User: The target is a putative PIN family toxin component of a toxin-antitoxin system from Pseudomonadota.

Target sequence: MHSDYLVIDTNILISGLLFPKSNPNLAVKKALLGYTICVSQATFDEFLEVSARPKFAKYFSIQEREEFIANLLDAVKFVEIKETITDCQDPKDNKFLEVAISAKAKYLVTGDKKDLLSMNPYRNVEIISVSEFLAETR

Starting nanobody, numbered sequentially like the target: EVQLVESGGGLVQPGGSLRLSCAASGYTDSIFIEGWYRQAPGKGREFVAAIIRSGYTAYADSVKGRFTISRDNSKNTVYLQMNSLRAEDTAVYYCAAARDGDGRFKYWGQGTQVTVSS

Predicted complex (target, then binder):
Amino acid sequence: MHSDYLVIDTNILISGLLFPKSNPNLAVKKALLGYTICVSQATFDEFLEVSARPKFAKYFSIQEREEFIANLLDAVKFVEIKETITDCQDPKDNKFLEVAISAKAKYLVTGDKKDLLSMNPYRNVEIISVSEFLAETR
Amino acid sequence: EVQLVESGGGLVQPGGSLRLSCAASGYTDSIFIEGWYRQAPGKGREFVAAIIRSGYTAYADSVKGRFTISRDNSKNTVYLQMNSLRAEDTAVYYCAAARDGDGRFKYWGQGTQVTVSS
């Protein structure tokens, strides 16, 4: 059976790895069980950068961060970006749209970013919140 | 402050093998992840493989079972053993690295050409 593709914004992915039983954690677990999480070089680089910031790095040791990154690398699909997107009001978020479109993802799961959520639906991609993703039934 | 130099590229027949090397120099003690990316003409850069300081490895689906990434810590060198090469593997292969504090793949090599042709 073929799994659908999914994109998760960086802060949700990091929070999901850091905070057990949180809504982001439940969403990442659901994604890992029922979907293929897609990343690009740019979104993976952002994950590396944001997870190294003091506000997140204080929650895990260097070894724990390495284990999170290893587990993520083992689970994700790196996709080739096929088009440049400039449609999001926050230019930093265009990279998530680029992955979602290039991978033909079913969902882009994002926090309370009004700029991304207000763009739903984006072509054939549903841009949904963590709460909406957790409520979703396949 | 970290320099990466790839070597080992070349021309090979389909089904053949090559081993790429990525020698790291400079301030290498804090490198926590190294990877290989490739770029074919007219295409975007594509992930190939990565290795974490702890020894974990990851591969793109297109190369699983054919490519193996490994590291020799005594030489600060990462290898990509490429077996059962196909025409679709033709690309410039780039080594990349990130240190603990950098937060992204900050260091890139110059690239080495791999051409798979009859």
């Amino acid at each position: 059976m073929h799994s659908d593709y999914l994109v998760i914004d960086t802060n949700i992915l990091i929070s999901g790895l850091l905070f057990p039983k949180s809504n982001p954690n439940l969403a990442v677990k659901k994604a890992l069980l029922g979907y293929t999480i897609c990343v690009s070089q740019a979104t993976f680089d952002e994950f590396l950068e944001v997870s190294a910031r003091p506000k997140f790095a204080k929650y895990f040791s260097i070894q724990e961060r390495e284990e999170f990154i290893a587990n993520l690398l083992d689970a994700v699909k790196f996709v080739e970006i096929k088009e440049t997107i400039t449609d999001c009001q926050d230019p930093k978020d265009n990279k998530f749209l680029e992955v979602a479109i290039s991978a033909k993802a079913k969902y882009l799961v994002t926090g309370d970013k009004k700029d991304l959520l207000s763009m739903n639906p984006y072509r054939n991609v549903e841009i949904i919140s963590v709460s909406e993703f957790l409520a979703e039934t396949r | 402050e970290v320099q990466l130099v790839e070597s080992g590229g070349g021309l090979v027949q389909p089904g053949g093998s090559l081993r790429l090397s990525c020698a790291a120099s400079g301030y290498t003690d804090s490198i926590f992840i190294e990877g290989w990316y490739r770029q074919a003409p007219g295409k975007g850069r594509e992930f190939v493989a990565a290795i974490i300081r702890s020894g974990y490895t990851a591969y793109a689906d297109s190369v699983k079972g054919r490519f193996t990434i490994s590291r020799d810590n005594s030489k600060n060198t990462v290898y990509l053993q490429m077996n059962s090469l196909r025409a679709e593997d033709t690309a410039v292969y780039y080594c990349a690295a990130a240190r603990d504090g950098d937060g992204r793949f900050k260091y890139w090599g110059q690239g080495t050409q791999v051409t798979v042709s009859s």

Expert: Every structure here is predicted, and every effect comes from scoring the modelled interface rather than from measurement.

User: What does F105→R do to the nanobody?

Expert: F105, in CDR3, has no assignable partner, because the starting design has no reliable pose. Computed binding goes down. The mutant's placement is also uncertain, so contacts cannot explain the drop.

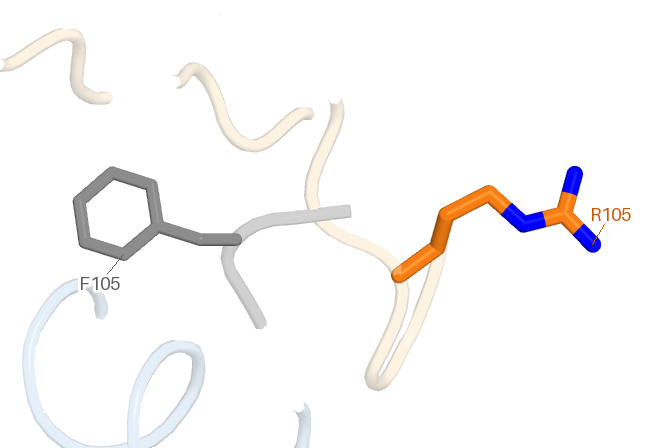
F105→R with the old binder laid onto the new pose, old side chain gray and new orange; target residues, blue in close-ups, are too distant to draw. Throughout, dashed lines are the polar contacts of just the one model drawn; the text goes by what most predictions agree on, which may be fewer bonds.

User: And D100→V + G103→N?

Expert: Neither CDR3 residue has a known contact. The calculation disfavors the pair, and the pose stays unresolved.

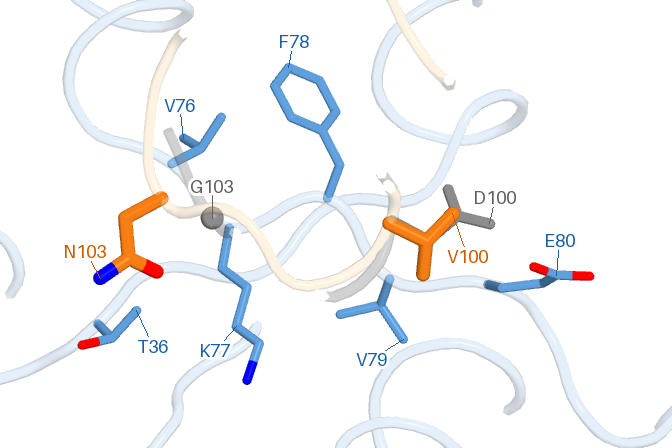
D100→V + G103→N, old binder laid onto the new pose, with target T36 and V76 through E80.

User: What about G103→E alone?

Expert: Again the glycine has no established partner. The modelled interface probably deteriorates, with no dependable pose to say why. The starting sequence remains the working design.

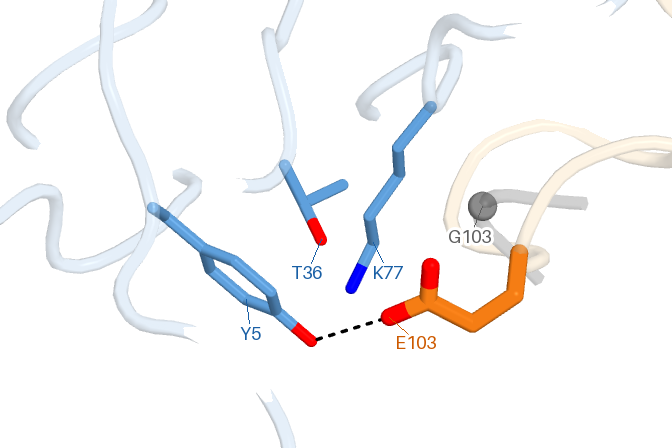
G103→E, old binder laid onto the new pose, with target Y5, T36 and K77.

User: How does Y56→K + D100→R fare?

Expert: Y56 in CDR2 and D100 in CDR3 have no defined contacts. This mutant is predicted to bind far better and becomes the working design. A pose emerges in which K56 lies against target A70 and D74 and hydrogen-bonds to N71, while R100 rests on target I62 and forms a salt bridge with E66. Positive charges plausibly suit these acidic surroundings, though neither edit can be credited alone.

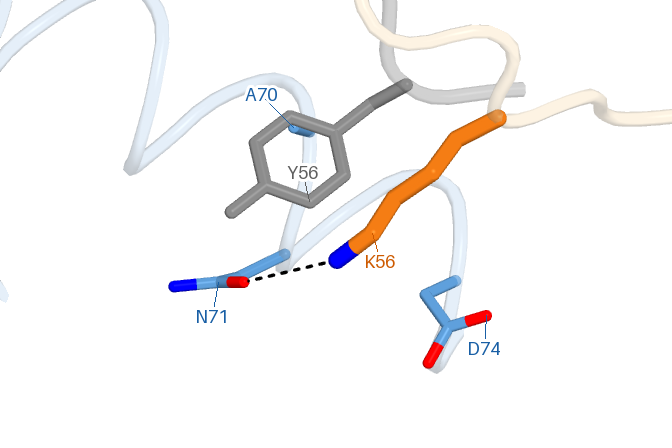
Y56→K beside target A70, N71 and D74.

User: What happens with D102→T?

Expert: D102, in CDR3, makes a backbone hydrogen bond with target R65. Computed binding falls sharply. Threonine keeps that bond and binder E46 reaches target E80, but binder A58 and D61 both lose their hold on target F78. The edit may shift how the whole nanobody sits.

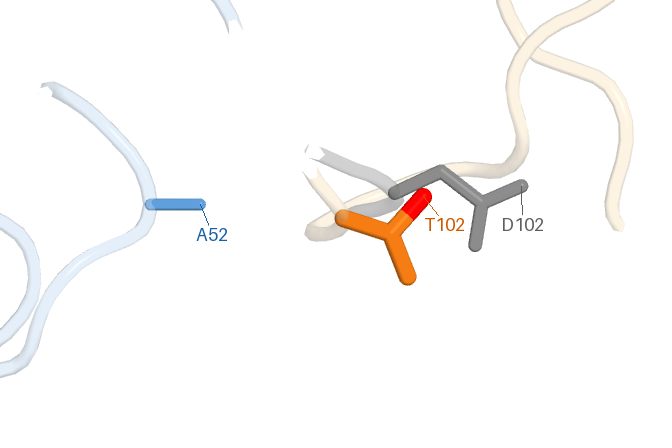
D102→T near target A52.

User: And T57→A?

Expert: T57, in CDR2, only grazes target L73. Computed binding is essentially unchanged, and the working design keeps threonine. Alanine grazes the same leucine, suggesting that the hydroxyl contributes little.

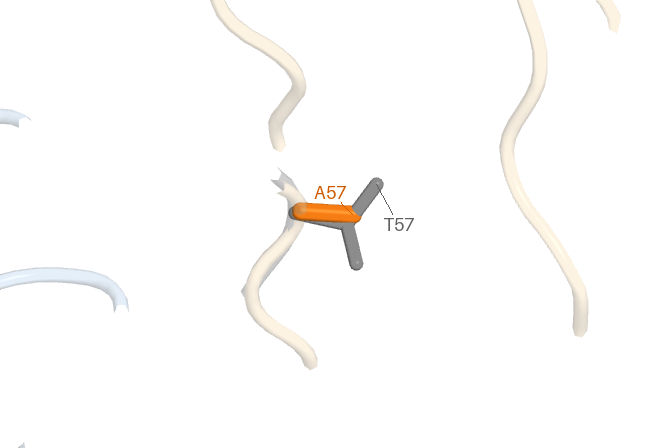
T57→A, with no target residue near enough to draw.

User: What does R100→Y do?

Expert: R100 contacts target I62 and pairs its charge with E66. The modelled interface deteriorates badly, and the mutant can no longer be placed reliably. Tyrosine offers bulk without positive charge, so the salt bridge is probably an anchor.

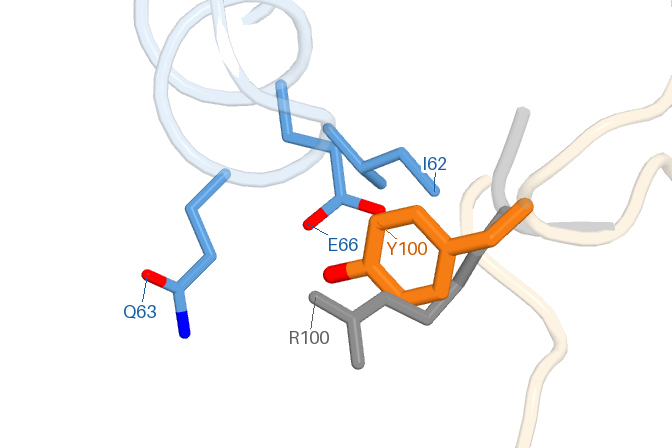
R100→Y laid onto the earlier pose, with target I62, Q63 and E66.

User: How about G101→L?

Expert: G101, in CDR3, brushes target A52, I62 and R65. Leucine is strongly disfavored by the calculation. It packs against target I62, and binder R100 gains a backbone hydrogen bond to target R65, so the contacts do not explain the loss. The loop may need glycine's flexibility or small size.

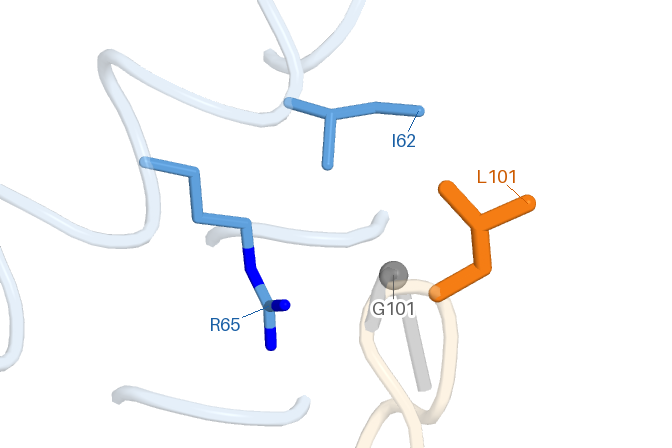
G101→L beside target I62 and R65.

User: What comes of I33→M + T57→A?

Expert: I33, in CDR1, sits against target F44, while T57 skims target L73. The modelled interface improves, and both edits enter the working design. M33 now meets target L48, and A57 still skims L73. Binder F47 gains a backbone hydrogen bond to target Q41 and binder I52 packs against target L73, although binder K56 loses its bond to target N71. Since T57→A alone is neutral, the flexible methionine is the likelier cause, perhaps allowing a closer fit.

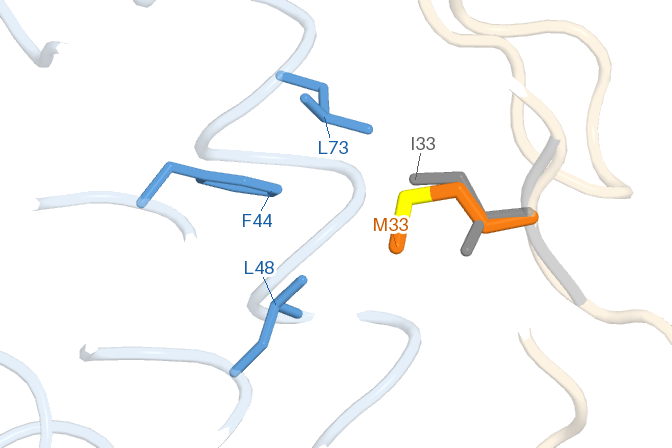
I33→M among target F44, L48 and L73.

User: And F105→W?

Expert: F105 makes no consistent contact with the target. Computed binding holds level, so the edit is not kept. Tryptophan hydrogen-bonds to target D45, but the contacts just gained by binder F47 and I52 disappear, possibly cancelling the benefit.

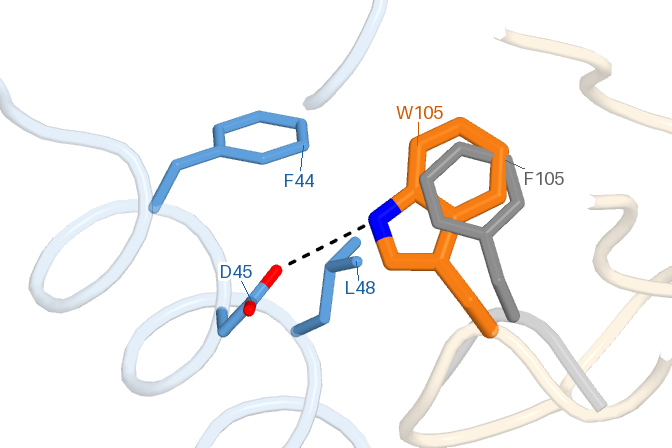
F105→W near target F44, D45 and L48.

User: What about F32→Y?

Expert: F32, in CDR1, lies against target E66 and I69. The mutant is predicted to bind much worse. Tyrosine retains both contacts and adds a hydrogen bond to the backbone of target E66, leaving the drop unexplained. Partly burying the hydroxyl might cost more than the bond returns.

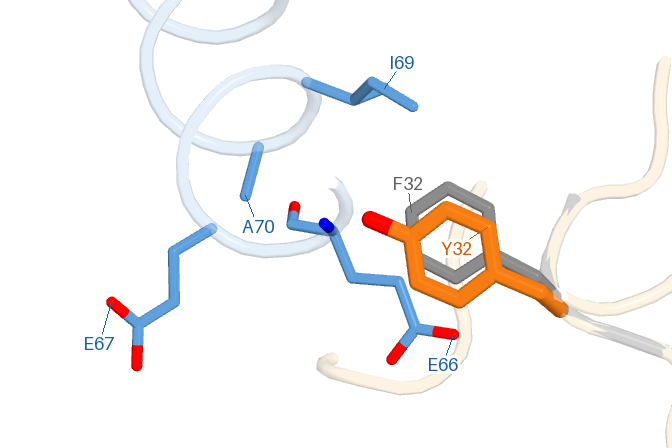
F32→Y with target E66, E67, I69 and A70.

User: How does A98→L turn out?

Expert: A98, in CDR3, has no stable target partner. Computed binding goes up, and the working design takes the leucine. It lightly touches target L48, which binder M33 no longer packs against, while binder K56 gains a salt bridge with target D74. The benefit may therefore be indirect, through a small adjustment of the pose.

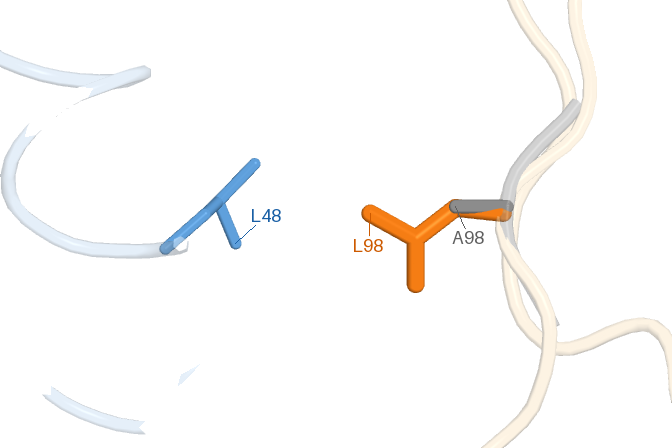
A98→L beside target L48.

User: And F32→M?

Expert: The F32 ring still rests on target E66 and I69. The calculation heavily disfavors methionine. It keeps those partners, and packing is added from binder M33 and L98 to target L48 and from binder I52 to target I69, so contacts alone give no explanation. Taken with tyrosine, this suggests the site prefers a flat ring without a polar group.

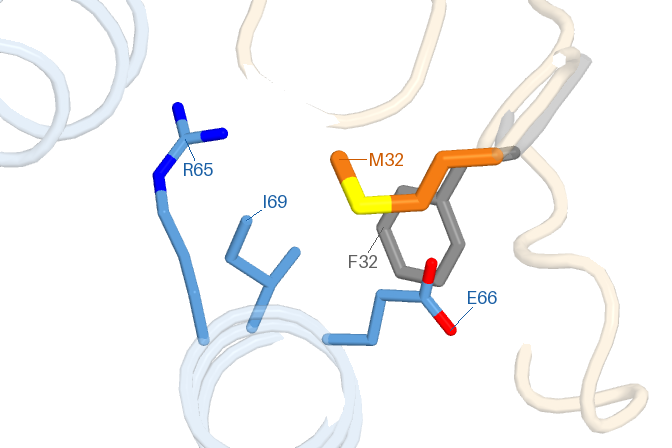
F32→M near target R65, E66 and I69.

User: What does A58→G + D102→G do?

Expert: A58, in CDR2, packs against target F78, and D102 has its backbone bond to target R65. Computed binding drops steeply, and no trustworthy pose remains. The glycines remove side chains and may loosen both loops, but their effects cannot be separated.

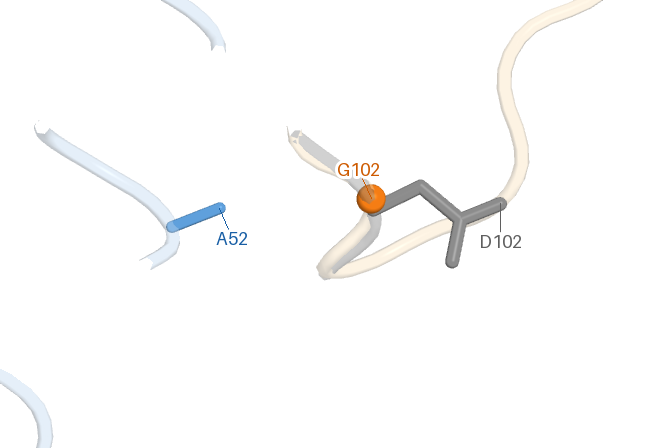
D102→G near target A52.

User: What about R100→I + G103→S?

Expert: R100 engages target I62 and E66, while G103 bonds backbone to backbone with target E49. The pair is predicted to bind far worse. S103 keeps that bond and adds packing against E49, but I100 retains only I62, and the salt bridge from binder K56 to target D74 also goes. Losing the charge pairs is a likely cause, consistent with R100→Y, although serine may contribute.

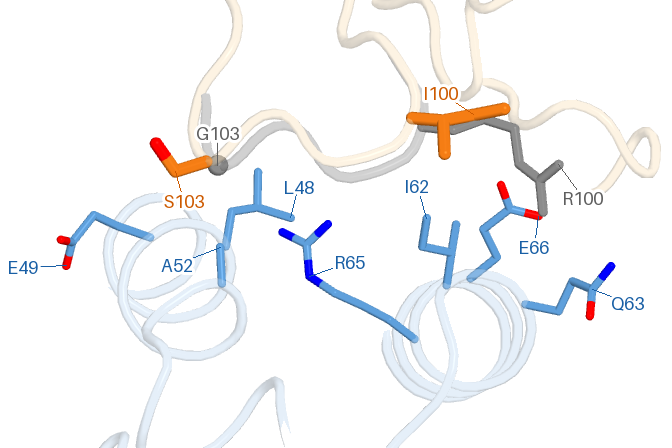
R100→I + G103→S, with target residues including E49, I62, R65 and E66.

User: And R53→G + G101→I?

Expert: R53, in CDR2, has no persistent contact, and G101 lightly meets target A52, I62 and R65. The modelled interface deteriorates greatly. I101 packs against target I62, binder L98 settles onto target L48, and binder R100 gains a backbone bond to target R65, none of which accounts for the loss. The resemblance to G101→L suggests that bulk at 101 is unwelcome, though R53→G could also matter.

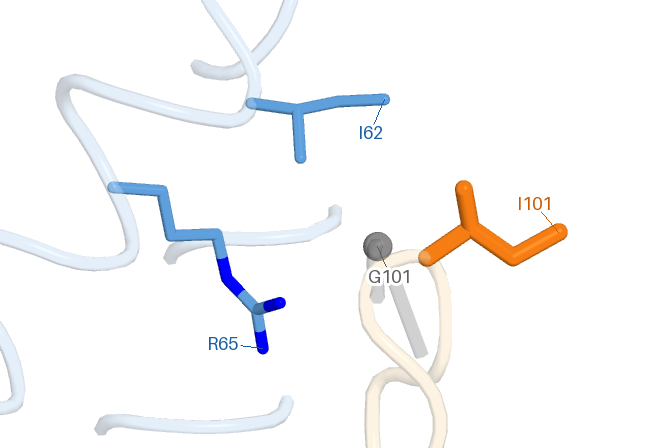
G101→I beside target I62 and R65.

User: What does F105→W do in the current working design?

Expert: F105 still lacks a regular partner. The calculation again shows no clear preference, and phenylalanine stays. Tryptophan bonds to target D45, this time without losses elsewhere, so that bond seems to be worth little, perhaps because water competes for it.

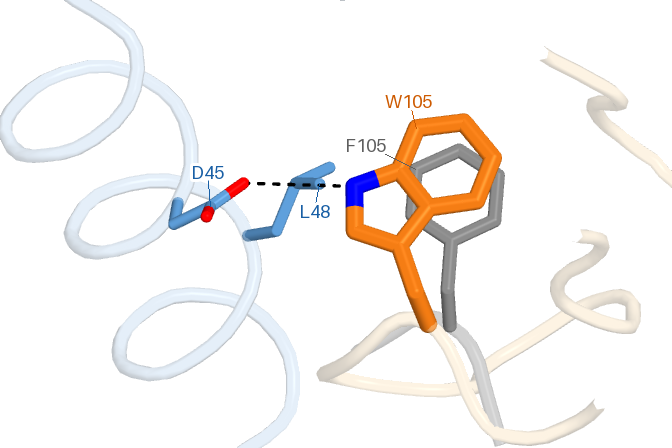
F105→W near target D45 and L48.

User: How about I52→V?

Expert: I52, in CDR2, presses against target A70 and L73. Valine is favored by the calculation and joins the working design. It packs only against A70. Binder M33 regains target L48, binder K56 trades its salt bridge with target D74 for a hydrogen bond to N71, and binder D61 loses packing against target K77. The shorter side chain may let neighboring residues settle more comfortably.

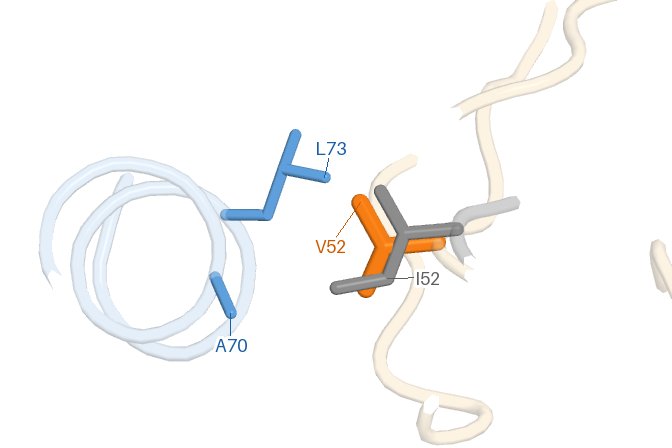
I52→V beside target A70 and L73.

User: Which design comes out best overall?

Expert: The one carrying I33→M + I52→V + Y56→K + T57→A + A98→L + D100→R. It has a confidently modelled interface and is predicted to bind far better than the start.

Its sequence: EVQLVESGGGLVQPGGSLRLSCAASGYTDSIFMEGWYRQAPGKGREFVAAIVRSGKAAYADSVKGRFTISRDNSKNTVYLQMNSLRAEDTAVYYCAALRRGDGRFKYWGQGTQVTVSS

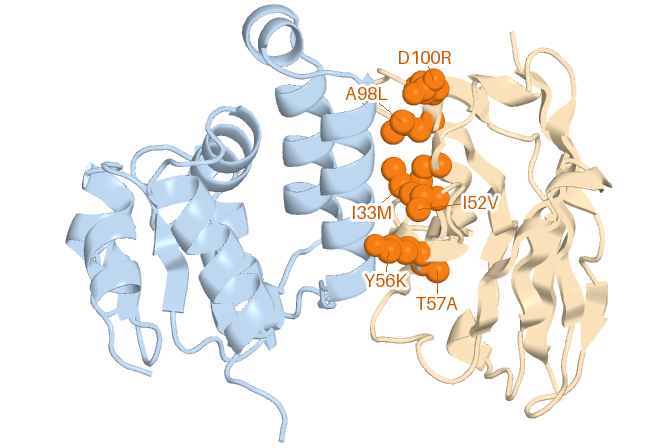
The final complex, target pale blue and binder pale orange, with side chains that differ from the start as orange spheres.

User: What does this target want from a binder?

Expert: The predictions favor positive charges facing its acidic helical surface: R100 at target E66 and I62, and K56 at target A70, N71 and D74. They also favor well-fitted nonpolar side chains: F32 on target E66 and I69, flexible M33 on target L48 with L98 nearby, compact V52 on target A70, and small A58 on target L73 and F78.

The nanobody's framework takes part too, with F47 against target Q41 and F78, and acidic D61 pairing with target K77 and bonding to the backbone of F78. In CDR3, D102 and G103 make backbone hydrogen bonds with target R65 and E49, respectively.

The calculation disfavors uncharged replacements for binder R100, bulky residues at 101, tyrosine or methionine at 32, and threonine at 102. It is indifferent to alanine at 57 or tryptophan at 105, and extra contacts alone do not reliably raise computed binding.